# Designing a minibinder against a DUF98 domain-containing protein

The target is a DUF98 domain-containing protein from Aquificota.

Target sequence: MGIFIEDLLNFGNLIDAELEIRLTGEELGKAYPDLNFDIRDGILRILTRKKVLFMSKSQEIRLSDADCTVRKDRETSRQWAFFKMLSRDGLEQVQKLEGFSREGEYLGIDVMKAVVLTDTYEKIPRQFRDKLLISRCKIGRDYLSVFFRFEK

Starting binder sequence: DLQRFRDIFLLFLLSIISIAESGNYEEFKEDFDKLEKDLNKFEKRFAKKLIKLVEKFKEKGISPKELLRKAHETAKKFDEKYENGDYKDF

Structure prediction before any mutation:
Amino acid sequence: MGIFIEDLLNFGNLIDAELEIRLTGEELGKAYPDLNFDIRDGILRILTRKKVLFMSKSQEIRLSDADCTVRKDRETSRQWAFFKMLSRDGLEQVQKLEGFSREGEYLGIDVMKAVVLTDTYEKIPRQFRDKLLISRCKIGRDYLSVFFRFEK
Amino acid sequence: DLQRFRDIFLLFLLSIISIAESGNYEEFKEDFDKLEKDLNKFEKRFAKKLIKLVEKFKEKGISPKELLRKAHETAKKFDEKYENGDYKDF
């Protein structure tokens, strides 16, 4: 049985590629329905509304993938991607939501909540789904790329 | 898109590993059918060769180790064909 796991790693090295799952702003919004997401030209925007007296005010957090890091929480197995904030309008509201965490100039997002809703994820055999480890993220022109390797 | 193409190959190889470990051929068939419907002709030719290997394994004509080795060789050959542009003939 251990031979098959080593063969999986060898197959990954065959194509010298990580598994890429792409997330549109709509797919992120399905995972976080209280927020709206817009991805444009390397910038991920998180849009919220704040009620002020008789009005709603739009708020926007702008994120880049500059120095983006990824982390797996050892206790919960939750996986975080941390994006540098270029603007913070709405941060107080967003950082309190489940699936969001602030570390200094970075906003951490549990992107796995959106990944598990994708068609690509559904095509992964069940025995390998809990072995997906985020290796990196990239903000593209109109989607967020989440790249995976498989954990031993 | 090269990344999409290699993602498809990785998903097929993961499915081969799954059948080599579990022996669940019905789940494998369903997984392959889901992948196959969106494939171009070059990708379908790759899938057909992998299906033939699985059928030989199911009939016990090859071992699990031989199945994985042959699947790896097939994937390597098709990756080289893609890099050489041979997919454009399909």
């Amino acid at each position: 049985m251990g031979i098959f796991i080593e063969d999986l790693l060898n197959f990954g090295n065959l194509i010298d590629a990580e598994l890429e799952i792409r997330l549109t702003g709509e797919e992120l919004g399905k995972a976080y329905p209280d927020l709206n997401f817009d991805i444009r030209d390397g910038i991920l925007r998180i849009l919220t509304r704040k009620k002020v007296l008789f009005m709603s005010k739009s708020q926007e957090i702008r994120l880049s993938d500059a120095d983006c890091t990824v982390r797996k929480d050892r206790e919960t197995s939750r996986q975080w991607a941390f994006f540098k904030m270029l603007s913070r309008d709405g941060l107080e509201q967003v950082q309190k939501l489940e699936g969001f965490s602030r570390e200094g100039e970075y906003l951490g997002i549990d992107v796995m909540k959106a990944v598990v809703l994708t068609d690509t994820y559904e095509k992964i055999p069940r025995q390998f789904r809990d072995k997906l480890l985020i290796s990196r993220c990239k903000i593209g022109r109109d989607y967020l790329s989440v790249f995976f390797r498989f954990e031993k | 898109d090269l990344q999409r193409f290699r993602d498809i190959f990785l998903l097929f190889l993961l499915s081969i590993i799954s059948i080599a470990e579990s022996g669940n051929y019905e789940e494998f068939k369903e997984d392959f059918d889901k992948l196959e419907k969106d494939l171009n002709k070059f990708e379908k030719r790759f899938a057909k060769k992998l299906i033939k290997l699985v059928e030989k394994f199911k009939e016990k004509g090859i071992s699990p180790k031989e199945l994985l080795r042959k699947a790896h060789e097939t994937a390597k050959k098709f990756d080289e064909k893609y890099e050489n542009g041979d997919y454009k003939d399909f």

All structures and binding outcomes here are computed predictions, and none has been measured.

## 1. Leu10Ile and Glu83Lys

With Leu10Ile and Glu83Lys, the binder is predicted to bind more tightly than the starting design. In helix 1, Leu10 touches target Leu19 and Phe150, while isoleucine, which branches closer to the backbone, meets Ala17 and Leu19. Position 83 makes no lasting target contact before or after. A better hydrophobic fit at position 10 is plausible, though the two effects cannot be separated. This variant becomes the reference, the design that new mutations are made on and compared with.

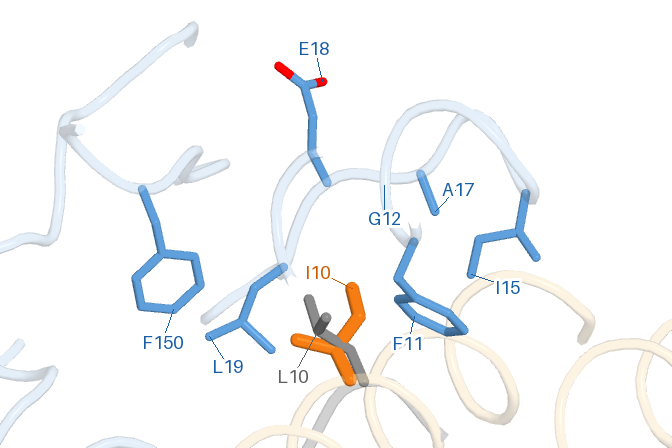
Leu10Ile near target Ala17, Leu19 and Phe150, with the old side chain gray, the new one orange and the target's residues blue. These views use one predicted model apiece and draw its polar contacts as dashes; a bond that most other predictions lack is treated as absent in the text.

## 2. Asp7Tyr, Leu11Gly and Ile17Leu

Computed binding goes down sharply with Asp7Tyr, Leu11Gly and Ile17Leu, and the variant cannot be placed reliably on the target. In the reference, binder Asp7 hydrogen-bonds to the backbone of target Glu20, Leu11 touches Leu19, Lys123 and Ile124, and Ile17 touches Phe4, Leu8 and Phe128. Glycine removes a hydrophobic side chain and tends to destabilize helices, making it a likely but unproven cause.

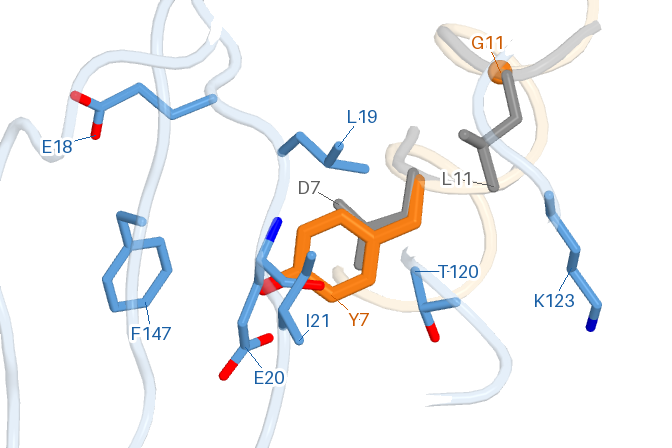
Asp7Tyr and Leu11Gly laid onto the earlier design's pose, near target Leu19, Glu20 and Lys123.

## 3. Gln3Asn and Leu13Trp

Gln3Asn with Leu13Trp ranks far worse and yields no dependable model of the complex. Binder Gln3 normally hydrogen-bonds to the backbone of target Glu18, and Leu13 rests against target Phe11. Asparagine may be too short to make that bond, or tryptophan too bulky for its space.

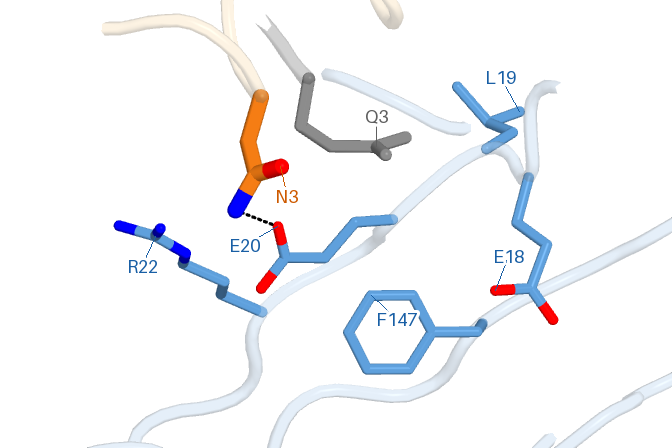
Gln3Asn beside target Glu18, Leu19 and Glu20.

## 4. Ala20Ser and Glu30Asp

Predicted affinity falls steeply with Ala20Ser and Glu30Asp, and the binding mode becomes uncertain. Binder Ala20 only grazes target Phe4, as Glu30 does target Arg126, so the contacts do not explain the loss. Both replacements favor helices less than the originals, which might matter.

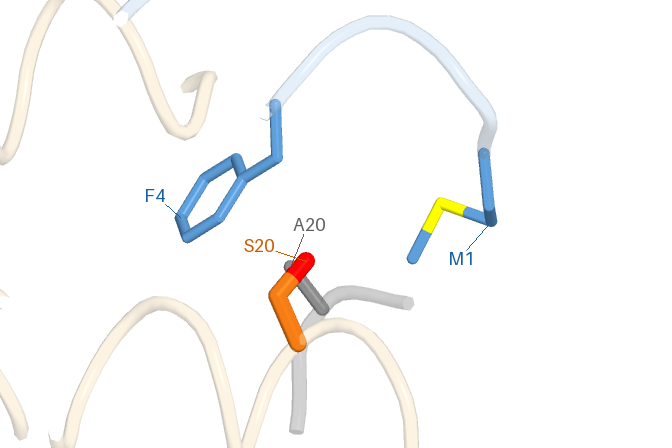
Ala20Ser beside target Met1 and Phe4.

## 5. Leu13Phe and Leu68Met

The binder carrying Leu13Phe and Leu68Met is predicted to bind much more weakly. Its Phe13 still touches target Phe11, but in helix 4, Met68 trades leucine's contact with target Phe4 for Ile3 and Asp7. Both aromatic replacements at position 13 occur in poor variants, suggesting limited room, although each comes with another mutation.

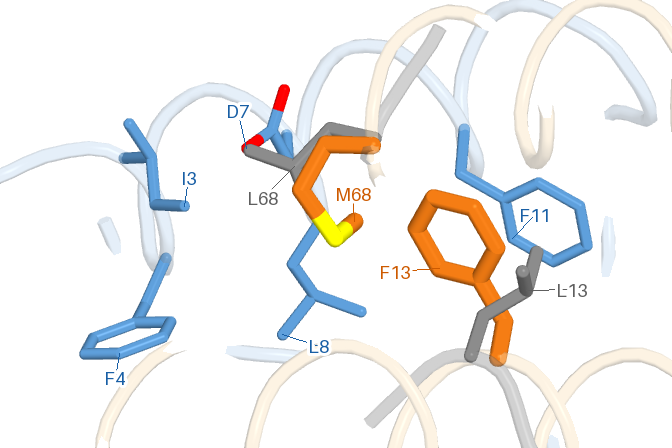
Leu68Met and Leu13Phe near target Ile3, Phe4, Asp7 and Phe11.

## 6. Asp1His, Glu21Asp and Leu35Ile

Together, Asp1His, Glu21Asp and Leu35Ile are predicted to diminish binding greatly. Histidine gives up binder Asp1's salt bridge with target Arg22. The shorter Asp21 touches target Gly2, losing glutamate's contact with Phe4 and its hydrogen bond to Gln127. Ile35 stays against target Lys123, so the lost polar interactions are the more apparent explanation.

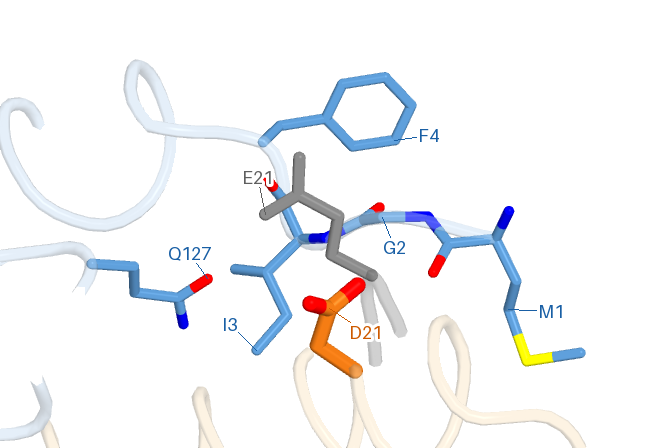
Glu21Asp near target Gly2, Phe4 and Gln127.

## 7. Ile17Ser and Ala75Leu

Ile17Ser plus Ala75Leu ranks far below the reference, with no trustworthy placement on the target. A small polar serine probably cannot replace binder Ile17 among the nonpolar target residues Phe4, Leu8 and Phe128. Leucine may also crowd target Phe11, which even the small Ala75 already reaches.

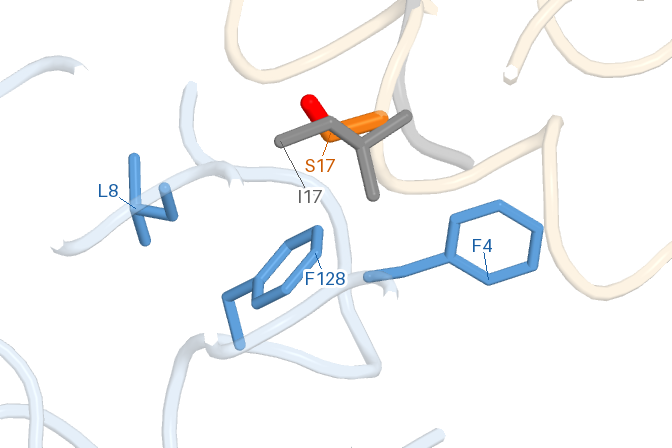
Ile17Ser laid onto the earlier design's pose, near target Phe4, Leu8 and Phe128.

## 8. Glu21Phe and Lys34Glu

Glu21Phe and Lys34Glu bring a large fall in predicted affinity and leave the complex poorly defined. Phenylalanine cannot make binder Glu21's hydrogen bond to target Gln127. Binder Lys34 lies near target Arg126 and Arg129, so reversing its charge looks favorable on paper, but any benefit fails to show in this pairing.

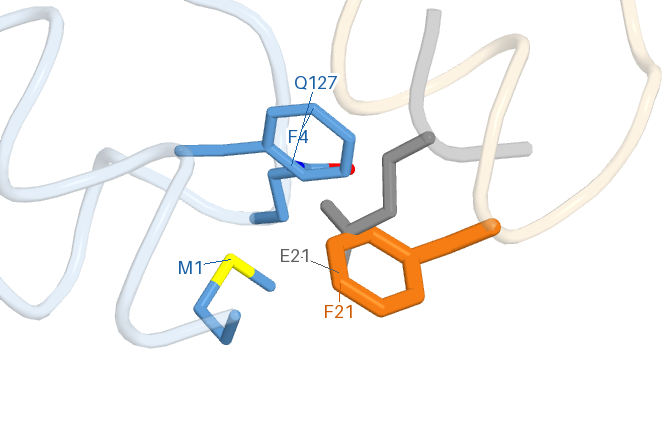
Glu21Phe laid onto the earlier design's pose, near target Met1, Phe4 and Gln127.

## 9. Leu14Ala and Leu68Ser

With Leu14Ala and Leu68Ser, computed binding drops a long way and no convincing bound arrangement emerges. In the reference, binder Leu14 sits among target Leu8, Pro125, Phe128 and Phe150, while Leu68 covers Phe4. Shrinking both probably leaves much of this hydrophobic surface unfilled.

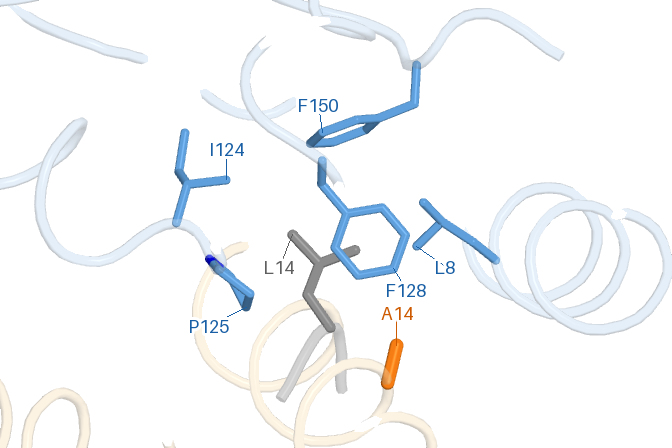
Leu14Ala laid onto the earlier design's pose, near target Leu8, Pro125, Phe128 and Phe150.

## 10. Asp7Asn and His72Lys

Asp7Asn and His72Lys are predicted to boost binding. Binder Asn7 keeps the contacts with target Leu19 and Glu20, including the backbone hydrogen bond, without placing a negative charge beside Glu20. Lys72 preserves histidine's contact with target Phe11 and adds a salt bridge to the target's Asp7. Either electrostatic change could account for the gain, and both are carried into the new reference.

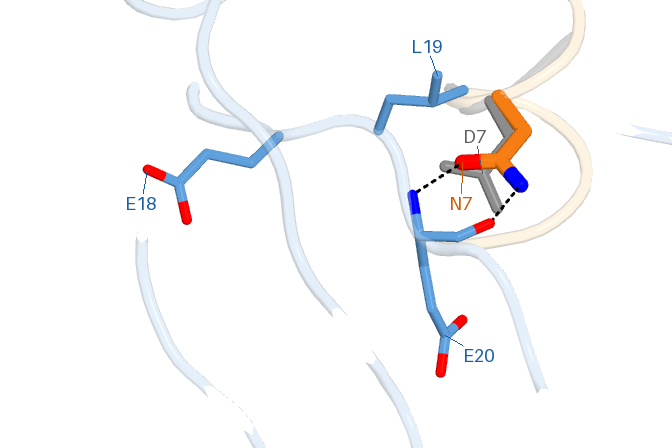
Asp7Asn beside target Glu18, Leu19 and Glu20.

## 11. Ser15Asn and Ser18Asp

Ser15Asn with Ser18Asp leaves computed binding about the same. Binder Ser15 only brushes target Pro125, whereas asparagine rests against it and hydrogen-bonds to the Lys123 backbone. Asp18 keeps serine's hydrogen bond to target Gln127 and also reaches Pro125. Losses elsewhere, including binder Leu11's contact with target Ile124, may offset these additions. The reference stays as it is.

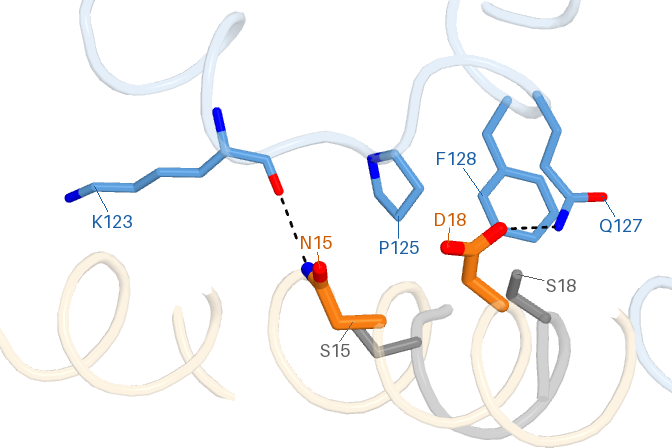
Ser18Asp and Ser15Asn near target Lys123, Pro125 and Gln127.

## 12. Leu14Thr, Glu21Asp and Leu68Tyr

The combination of Leu14Thr, Glu21Asp and Leu68Tyr ranks worse. Binder Thr14 retains the contacts with target Pro125, Phe128 and Phe150, and Tyr68 the one with Leu8. Asp21 settles against target Met1 and Ile5, which glutamate only skims. The contacts reveal no clear cause, though the smaller, more polar threonine may suit its nonpolar surroundings less well.

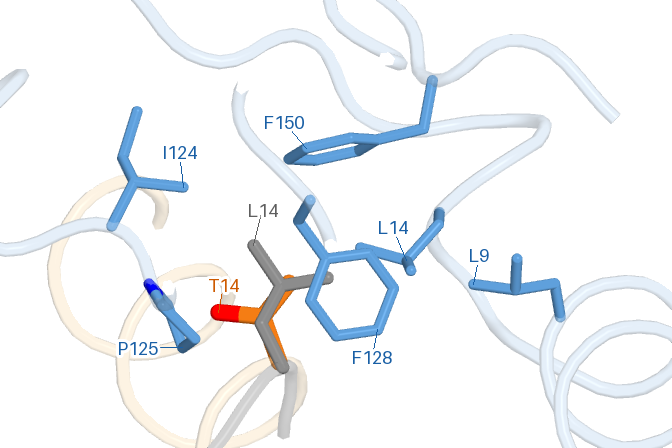
Leu14Thr near target Pro125, Phe128 and Phe150.

## 13. Lys76Arg and Asp79Val

Predicted affinity falls with Lys76Arg and Asp79Val, both in helix 4. Arginine reaches target Leu14, where lysine makes no lasting contact, but Val79 loses aspartate's contact with target Ile15. This exchange does not show which mutation is responsible.

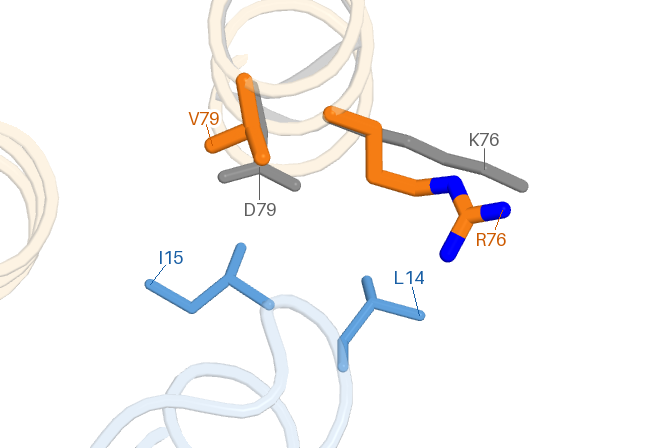
Asp79Val and Lys76Arg beside target Leu14 and Ile15.

## 14. Ser15Asn, Asp31Val and Asp79Val

A binder with Ser15Asn, Asp31Val and Asp79Val is predicted to bind more tightly. Its Asn15 again hydrogen-bonds to the backbone of target Lys123 and touches Pro125. In helix 2, Asp31 lies against target Pro125, while valine meets Lys123, whose long aliphatic stem can suit a nonpolar partner. This time Val79 keeps the contact with target Ile15.

Ser15Asn and Asp79Val bring no gain in their earlier pairings, which hints at Asp31Val or the combination, but no variant isolates the cause. All three enter the reference.

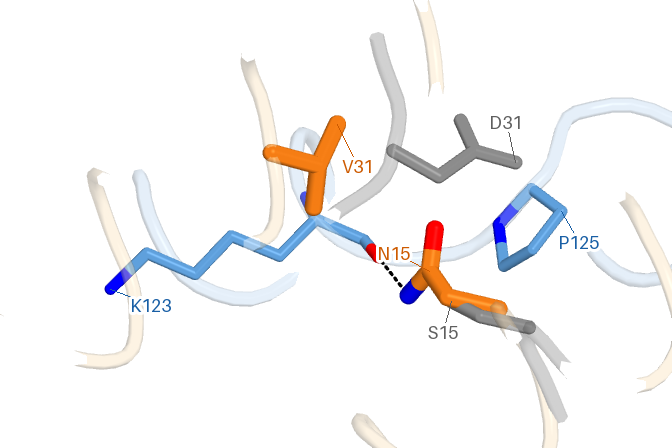
Ser15Asn and Asp31Val beside target Lys123 and Pro125.

## 15. Gln3Glu and Ala20Leu

Computed binding goes down heavily with Gln3Glu and Ala20Leu. Binder Glu3 loses glutamine's hydrogen bond to the target Glu18 backbone and its contacts with Glu20 and Phe147, and it puts a like charge near Glu20. Binder Leu20 gains a contact with target Phe4, while Glu27's salt bridge to target Arg126 disappears. The lost bond and the repulsion are plausible causes, though the larger leucine may contribute.

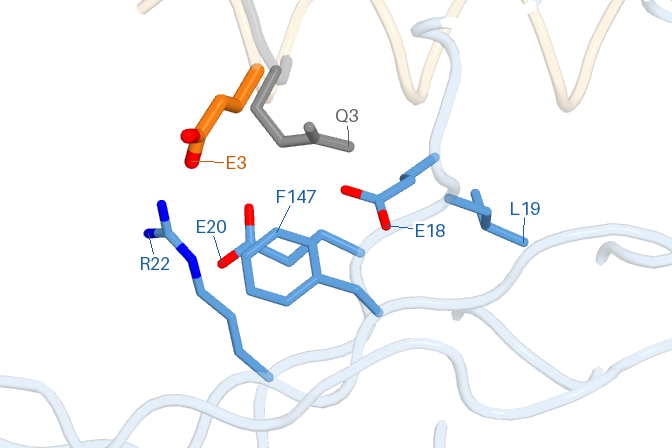
Gln3Glu near target Glu18, Glu20 and Phe147.

## 16. Arg6Lys and Ser18Asp

Arg6Lys and Ser18Asp are predicted to diminish binding. Binder Lys6 keeps arginine's hydrogen bond to the target Asp16 backbone, adds one to the Ile15 backbone and touches Ala17. Asp18 stays against target Pro125 and gains a hydrogen bond to Gln127. However, binder Ile17, Glu27 and Val31 lose their interactions with target Ile5, Arg126 and Lys123, respectively, which may outweigh the local gains.

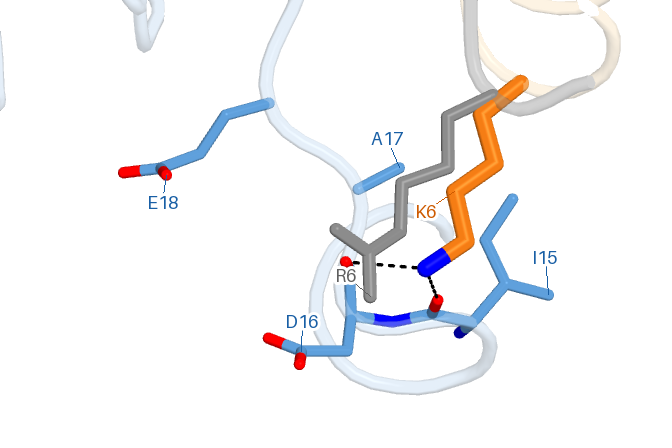
Arg6Lys beside target Ile15, Asp16 and Ala17.

## The resulting design

The best design is the reference from step 14, which carries Asp7Asn, Leu10Ile, Ser15Asn, Asp31Val, His72Lys, Asp79Val and Glu83Lys. It ranks far better than the start, and its interface is predicted with confidence.

Final binder sequence: DLQRFRNIFILFLLNIISIAESGNYEEFKEVFDKLEKDLNKFEKRFAKKLIKLVEKFKEKGISPKELLRKAKETAKKFVEKYKNGDYKDF

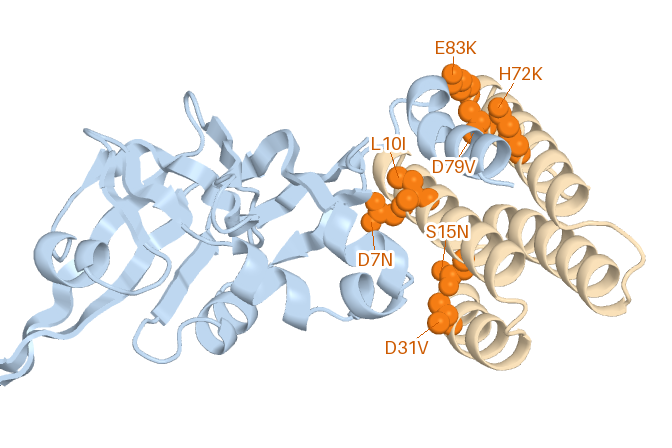
The final complex, with the target pale blue, the binder pale orange and side chains that differ from the start as orange spheres.

## What the target wants

Because every step combines mutations, these preferences are inferences. The predictions favor an aliphatic face on binder helix 1: Ile10 and Leu11 against target Leu19, Leu13 against Phe11, Leu14 against Pro125, Phe128 and Phe150, and Ile17 against Ile5, Leu8 and Phe128. Helix 4 extends this face with Leu68 on target Phe4, Lys72 and the small Ala75 on Phe11, and Val79 on Ile15. From helix 2, Val31 and Leu35 meet target Lys123.

Around this core, the models favor neutral amides that hydrogen-bond to the target's backbone: Gln3 to Glu18, Asn7 to Glu20 and Asn15 to Lys123. Binder Arg6 likewise reaches the Asp16 backbone, while Glu21 hydrogen-bonds to target Gln127 and Glu27 forms a salt bridge with Arg126.

The predictions argue against negative charge near target Glu20, small or polar replacements at binder positions 11, 14 and 17, aromatics at 13, and replacing Gln3, Ala20, Glu21 or Leu68 with the residues tried. A new local contact is not enough to raise predicted affinity, particularly when others are lost elsewhere.